Substitutions in a minibinder against ribonuclease VapC

The target was ribonuclease VapC from a Deltaproteobacteria bacterium.

Target sequence: MIAFFDTSVHIGLLRGALSPAAVLREVGRAPIRLSPVVASELLRGTSGRTRRTVARLVRRLLPLEPPSWRECWIEAGWLLPRIFPDHEEVGLARLQNDALLALTARHTGAILLSRDAHFAAFRRHVPFALTTLG

Starting binder sequence: MTANENKIQNLTYHIDNLEAPIIYFTDVLAGMEDQESPQAKEIRRILRTYRRLLKEYKAERKRLQ

In silico complex, binder last:
């Protein structure tokens, strides 16, 4: 089993808002990999010391990628209107990234850890391993 | 595969699985603003345990090689 986190978990740990023990309880000794989608979000959304730490994680963690990014991008296009038919009022870029993470989990078998409860909506439409942290 | 080869393969699997969380939490700890927070202290305890286990597994693998 491989584990990966969305941005909410990485930031929660870095800010001290999320217990490391709670994360390890769910991950166990599974390898922790980093999605390029999450790496991009972290690099865009951080600065200073935090961004330097993110850059170090990007260099040192193995990436987690689906077998085909092309197929995941296309599949997300079919999936998003089914899950969020009125998505014009919600940030489309975030919904796209979340779909890519859900589909990465589906196609790799990795477990996704997130603090955002909205991944439950994705899980109702796509089977993938998901743990929601507080 | 021999019994020793099976043990070495299992130890290598556990060693690889310990190294990833050690890398991750080492970097997270270095990036935390408050090095004396309960979360930082918890990470240090986790790292101490994982590094000890890693050392033990590597020593056992060396004995079988």
């Amino acid at each position: 089993m491989i584990a990966f986190f969305d941005t909410s978990v990485h930031i929660g740990l870095l800010r001290g808002a999320l217990s490391p023990a709670a994360v390890l309880r769910e991950v166990g000794r599974a390898p922790i990999r980093l999605s390029p989608v999450v790496a991009s979000e972290l690099l865009r959304g951080t600065s200073g010391r935090t961004r330097r730490t993110v850059a170090r994680l990007v260099r040192r963690l193995l990436p987690l990628e689906p077998p085909s990014w092309r197929e995941c991008w296309i599949e997300a296009g079919w999936l998003l209107p089914r899950i969020f038919p009125d998505h014009e009022e919600v940030g489309l870029a975030r919904l796209q990234n979340d779909a890519l993470l859900a589909l990465t989990a589906r196609h790799t078998g990795a477990i996704l850890l997130s603090r955002d409860a909205h991944f439950a909506a994705f899980r109702r439409h796509v089977p993938f391993a998901l743990t929601t942290l507080g | 595969m021999t019994a020793n080869e099976n043990k070495i393969q299992n130890l290598t699997y556990h060693i690889d699985n310990l190294e990833a969380p050690i890398i991750y939490f080492t970097d997270v700890l270095a990036g935390m603003e408050d090095q004396e927070s309960p979360q930082a202290k918890e990470i240090r305890r986790i790292l101490r345990t994982y590094r000890r286990l890693l050392k033990e597994y590597k020593a056992e693998r060396k004995r079988l090689q």

All structures and binding effects described here were computed, and it would take experiments to confirm them.

1. The first mutant carried Asp27Ile, in helix 1 of the binder. The aspartate had formed salt bridges with target Arg56 and Arg60 and rested against Leu57. Asp27Ile was predicted to improve binding, and this mutant replaced the starting design as the incumbent, the design on which further substitutions were made. The isoleucine lay against the same target residues, and binder Ala20 picked up a contact with target Pro31. Arginine has a long hydrocarbon stem beneath its charged tip, so these stems and Leu57 likely made a patch where nonpolar contact was worth more than the salt bridges.

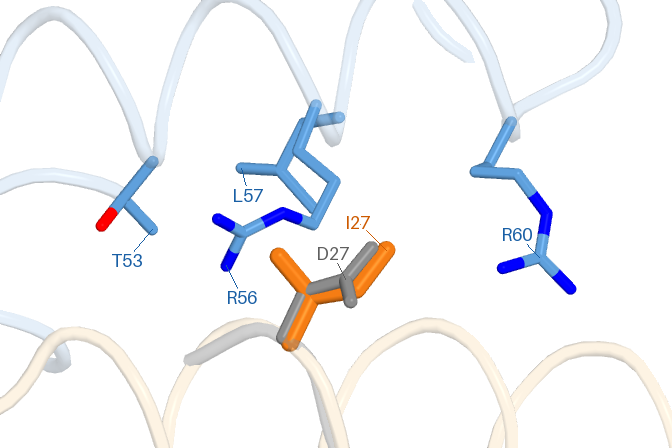
Asp27Ile, with the old side chain in gray, the new one in orange, and target Thr53, Arg56, Leu57 and Arg60 in blue. The close-ups each come from a single predicted structure, whose polar contacts are dashed; the text follows the consensus of the predictions, so the two can differ.

2. Next came Val28Trp, at a helix 1 position that had sat against target Leu13 and Leu14. With this substitution on the binder, predicted affinity decreased relative to the incumbent, so valine stayed. The tryptophan kept Leu14 and reached target Thr53 and Leu57 but gave up Leu13, while binder Met32 lost its contact with target Leu14. The large ring probably fitted poorly in a space suited to valine, and new contacts from binder Gln39 and Ile46 did not make up for it.

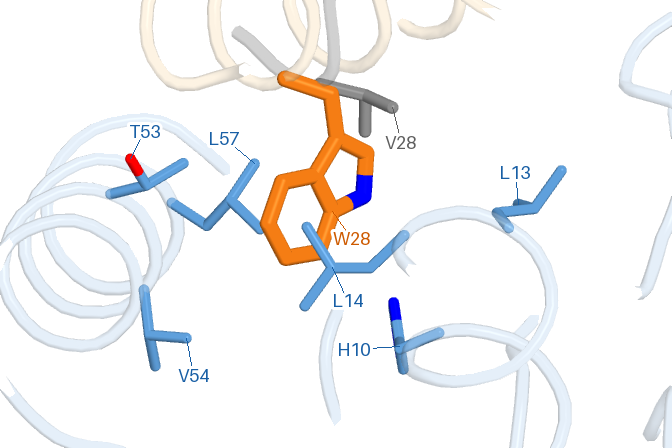
Val28Trp among target His10, Leu13, Leu14, Thr53, Val54 and Leu57.

3. Gln39Ala shortened a helix 2 side chain that had touched target Gly16 and Pro20 and hydrogen-bonded to the Gly16 backbone. Introducing it gave no shift in predicted binding, and the incumbent stood. Alanine still touched both residues without the hydrogen bond, which suggested that the bond contributed little.

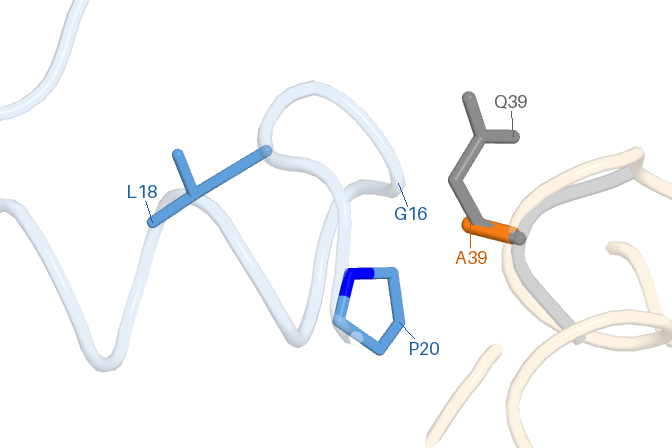
Gln39Ala beside target Gly16, Leu18 and Pro20.

4. Ala20Glu put an acid on helix 1 where alanine had touched target Pro31. The Ala20Glu mutant was predicted to bind the target better, and it became the incumbent. Glutamate kept the proline contact and added a salt bridge to target Arg33, although binder Phe25 lost touch with target Leu13. The gain probably came from a side chain long enough to reach an opposite charge while still lying on the proline.

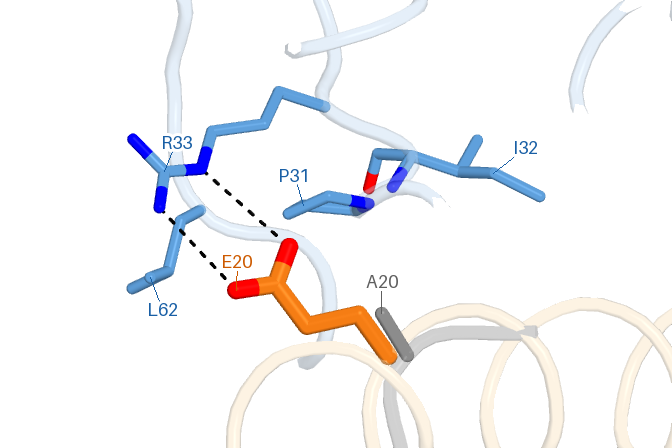
Ala20Glu with target Pro31, Ile32, Arg33 and Leu62.

5. Gly31Glu added a side chain at the end of helix 1, where glycine had only grazed target Leu14, Arg49 and Thr53. The substitution was predicted to impair binding and was dropped. Glutamate settled against those residues, with a salt bridge to Arg49 and hydrogen bonds to target Thr50 and Thr53. However, neighboring binder Met32 lost both its contact with target Leu14 and its backbone hydrogen bond to Arg49. The new polar bonds may not have repaid that disturbance together with the cost of stripping water from a carboxylate.

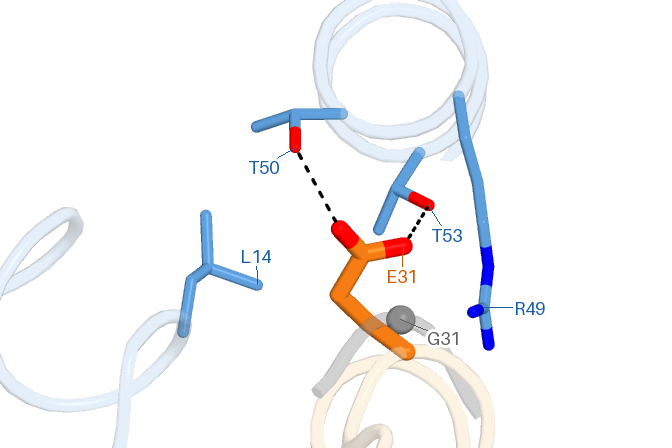
Gly31Glu facing target Leu14, Arg49, Thr50 and Thr53.

6. Gly31Tyr replaced the same lightly engaged glycine with an aromatic residue. With tyrosine there, computed affinity roughly matched that of the incumbent, which was kept. The ring lay against target Leu14, Arg49, Thr50 and Thr53, and the residue hydrogen-bonded to Thr50 and, through the backbone, to Arg49. Binder Met32 lost the same contacts as with glutamate, so this looked like an even trade, perhaps because there was no charge to bury.

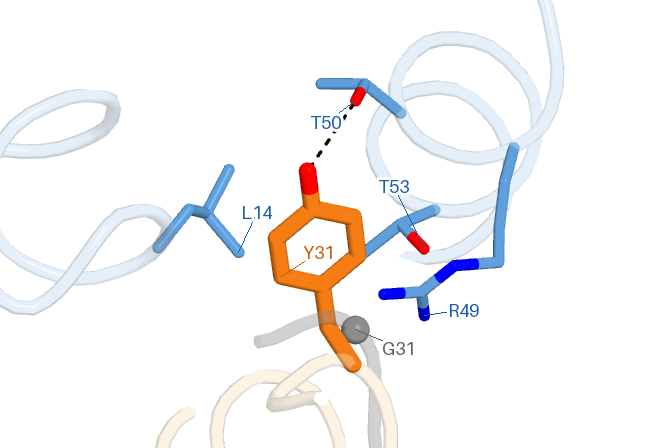
Gly31Tyr facing target Leu14, Arg49, Thr50 and Thr53.

7. Ala30Gln changed a helix 1 residue whose link to the target had been a backbone hydrogen bond with Arg49. What came of it was no shift in modelled binding, so alanine remained. Glutamine preserved that bond and added another to target Arg56, while binder Met32 came away from target Leu14. The gain and loss may have cancelled, or both may have been minor.

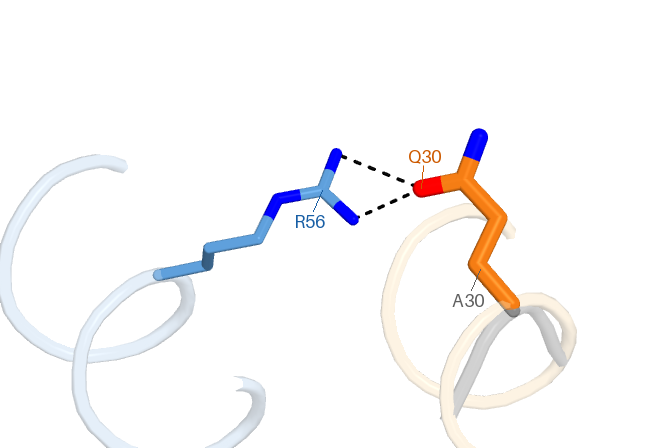
Ala30Gln near target Arg56.

8. Leu53Gln, in helix 2, replaced a leucine that had leaned on target Arg29. The mutant bound about equally, according to the prediction, and was not carried forward. Glutamine made no lasting contact with the target, implying that the leucine's contact had been dispensable.

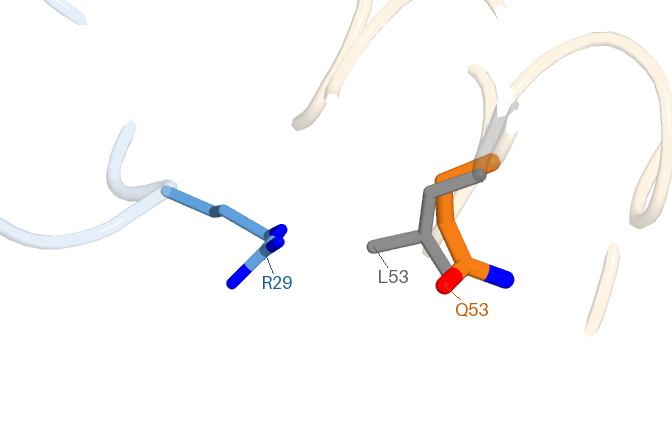
Leu53Gln near target Arg29.

9. Gly31Trp put the largest side chain where the binder's glycine had brushed target Leu14, Arg49 and Thr53. It was predicted to impair binding severely, and glycine stayed. Tryptophan covered those residues and Thr50 and hydrogen-bonded to the Leu14 backbone, and gains elsewhere included a salt bridge from binder Glu33 to target Arg49. But binder Met32 again lost its contacts, and this time binder Ala30 also lost its backbone hydrogen bond to Arg49. That extra loss set tryptophan apart from glutamate and tyrosine, and suggested that its bulk displaced the end of the helix.

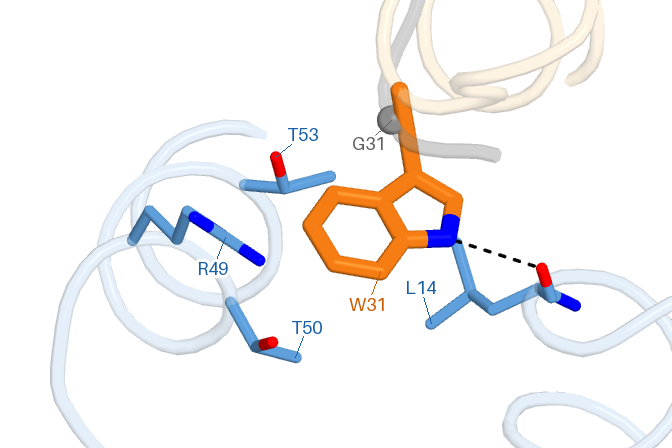
Gly31Trp facing target Leu14, Arg49, Thr50 and Thr53.

10. Pro21Asn replaced a proline within helix 1 that had touched target Ile32. With asparagine on the binder, predicted affinity increased, and the mutant became the incumbent. The new residue lay against target Pro31 and Ile32 and hydrogen-bonded to the backbone of target Ala30 and Ile32. Binder Glu20 also reached target Leu62 and binder Phe25 met target Ile32, while binder Leu18 and Tyr50 lost their respective links to target Arg29 and Gly28. An amide can both donate and accept hydrogen bonds, which likely suited the open backbone of this target loop. Removing a proline from the helix may have helped too.

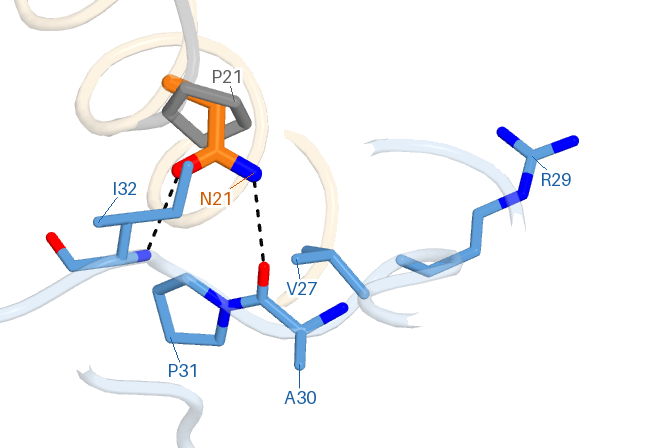
Pro21Asn alongside target Val27, Arg29, Ala30, Pro31 and Ile32.

11. His14Glu altered a helix 1 residue that had no persistent contact with the target. Introducing the acid brought no shift in expected binding, and the incumbent was retained. Glutamate only skimmed target Arg29, probably too loosely for the opposite charges to matter.

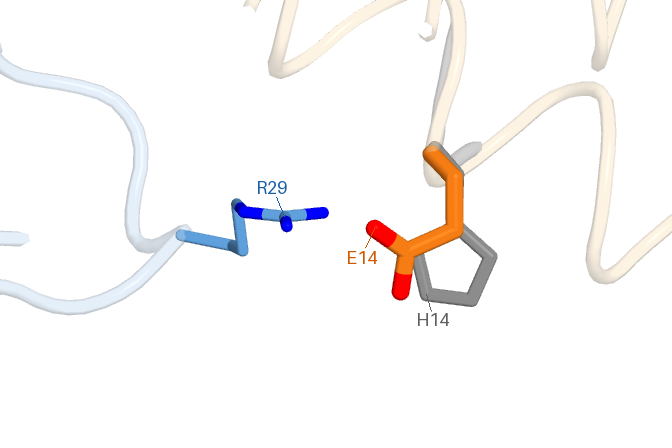
His14Glu near target Arg29.

12. Glu33Lys reversed a charge in the binder's loop, where glutamate had made glancing contact with target Leu14 and Arg49. The mutant was predicted to bind about equally and was set aside. Lysine had no stable contact with the target, so the original acid had apparently gained little from being near Arg49.

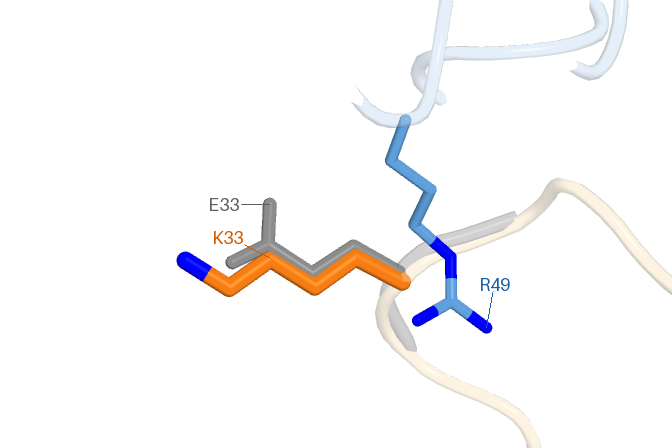
Glu33Lys near target Arg49.

13. Asn4Arg lay near the start of helix 1, where asparagine had been clear of the target. It made no appreciable difference to computed binding and was not kept. Even the longer arginine found no partner, presumably because the interface was out of reach.

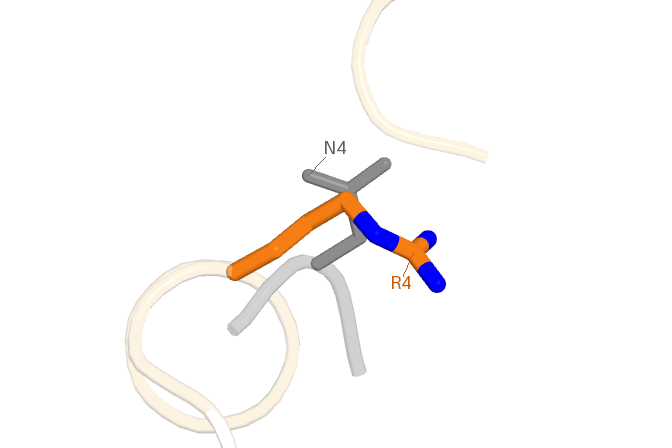
Asn4Arg, with no target residue close enough to be drawn.

14. Glu19Lys reversed the charge of another helix 1 residue that had not engaged the target. Modelled affinity about matched that of the incumbent, which stayed. Lysine did not engage the target either. Compared with position 20 next door, this suggested that a charge needed a partner within reach to count.

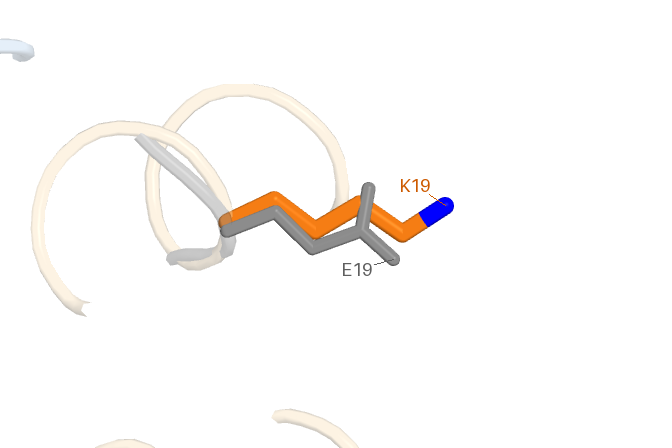
Glu19Lys, with no target residue near enough to appear.

15. Met32Ile put a branched side chain in the binder's loop, where methionine had rested on target Leu14. The result was no shift in predicted binding, and methionine was retained. Isoleucine only brushed target Leu13 and Leu14. Binder Gln39 moved its hydrogen bonding from the backbone of target Gly16 to that of Leu13 and Leu18, and binder Tyr50 regained its bond to target Gly28. These adjustments may have offset the looser fit.

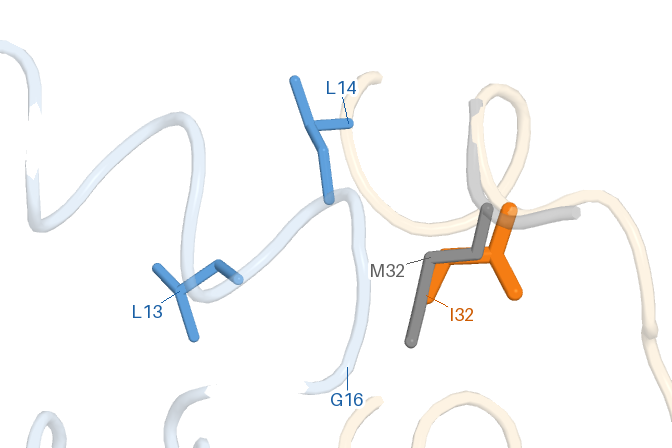
Met32Ile beside target Leu13, Leu14 and Gly16.

16. Met32Tyr exchanged the same methionine, lying on target Leu14, for an aromatic residue. This mutant was expected to bind about equally, leaving the incumbent in place. Tyrosine kept the Leu14 contact, hydrogen-bonded to the backbone of target Leu13 and made a backbone hydrogen bond with target Arg49. The contacts did not explain why these additions brought no benefit.

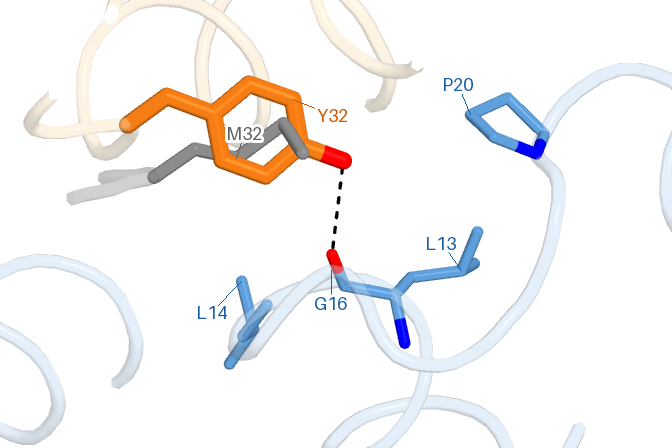
Met32Tyr beside target Leu13, Leu14, Gly16 and Pro20.

17. Asn17Glu changed a helix 1 residue that had touched target Pro31. It left predicted binding about the same and was not adopted. Glutamate contacted target Arg29 as well as Pro31, and binder His14 gained a hydrogen bond to Arg29. As at binder positions 14 and 53, contact with this arginine seemed to be worth little.

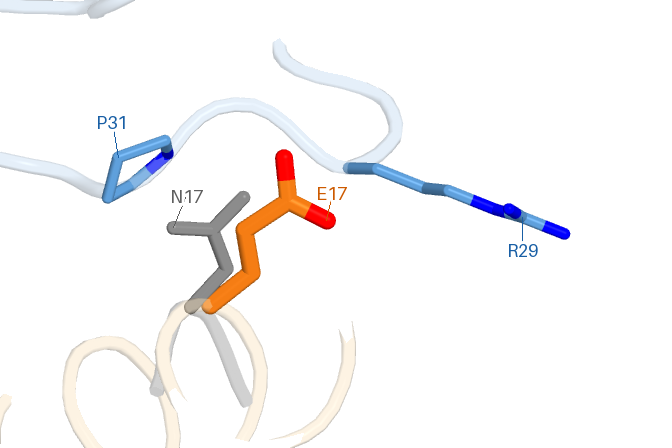
Asn17Glu with target Arg29 and Pro31.

18. Glu42Gln removed the charge from a helix 2 residue that had touched target Pro20 and hydrogen-bonded to Ser19 and the Ala21 backbone. With glutamine on the binder, computed affinity was about level with the incumbent's, so glutamate stayed. Every one of those contacts survived, suggesting that the site could be served by hydrogen bonding without a negative charge.

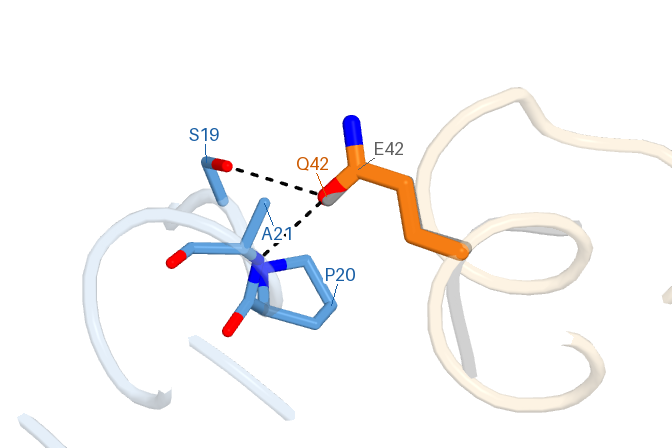
Glu42Gln with target Ser19, Pro20 and Ala21.

The best design overall was mutant 10, which combined Asp27Ile, Ala20Glu and Pro21Asn. It was predicted to bind far better than the starting design, and its interface was modelled with confidence.

Final binder sequence: MTANENKIQNLTYHIDNLEENIIYFTIVLAGMEDQESPQAKEIRRILRTYRRLLKEYKAERKRLQ

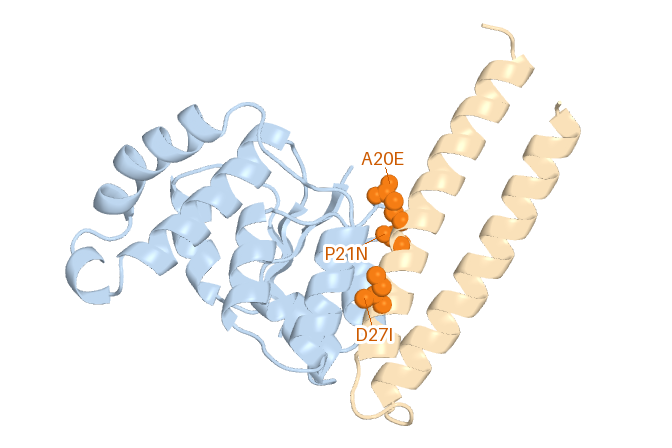
The whole final complex, with the target in pale blue, the binder in pale orange, and the side chains changed by Ala20Glu, Pro21Asn and Asp27Ile as orange spheres.

The predictions favored a binder that laid a largely nonpolar face of helix 1 across the target. At its center, binder Tyr24 touched target Phe5, Leu13, Ile32, Leu57 and Leu61 and hydrogen-bonded to His10, flanked by binder Ile23 and Phe25. From helix 2, Ile43, Ile46 and Tyr50 covered target Pro20 and Leu24. None of these binder residues was substituted, so their importance was inferred from the structure alone.

Among the binder positions that were varied, the predictions favored a hydrophobic side chain at 27 against target Leu57 and the stems of Arg56 and Arg60, an acid at 20 within reach of target Arg33, and a small amide at 21 to pair with the backbone of target Ala30 and Ile32. Position 42 accepted either an acid or an amide, and loop position 32 tolerated both branched and aromatic replacements.

They also favored keeping the compact valine at 28 and gave no reason to replace glycine at 31. The substitutions to avoid were tryptophan at either position, especially 31, and glutamate at 31, all of which made new contacts while disturbing existing ones. Extra contact with target Arg29 and charge changes away from the interface offered no predicted gain.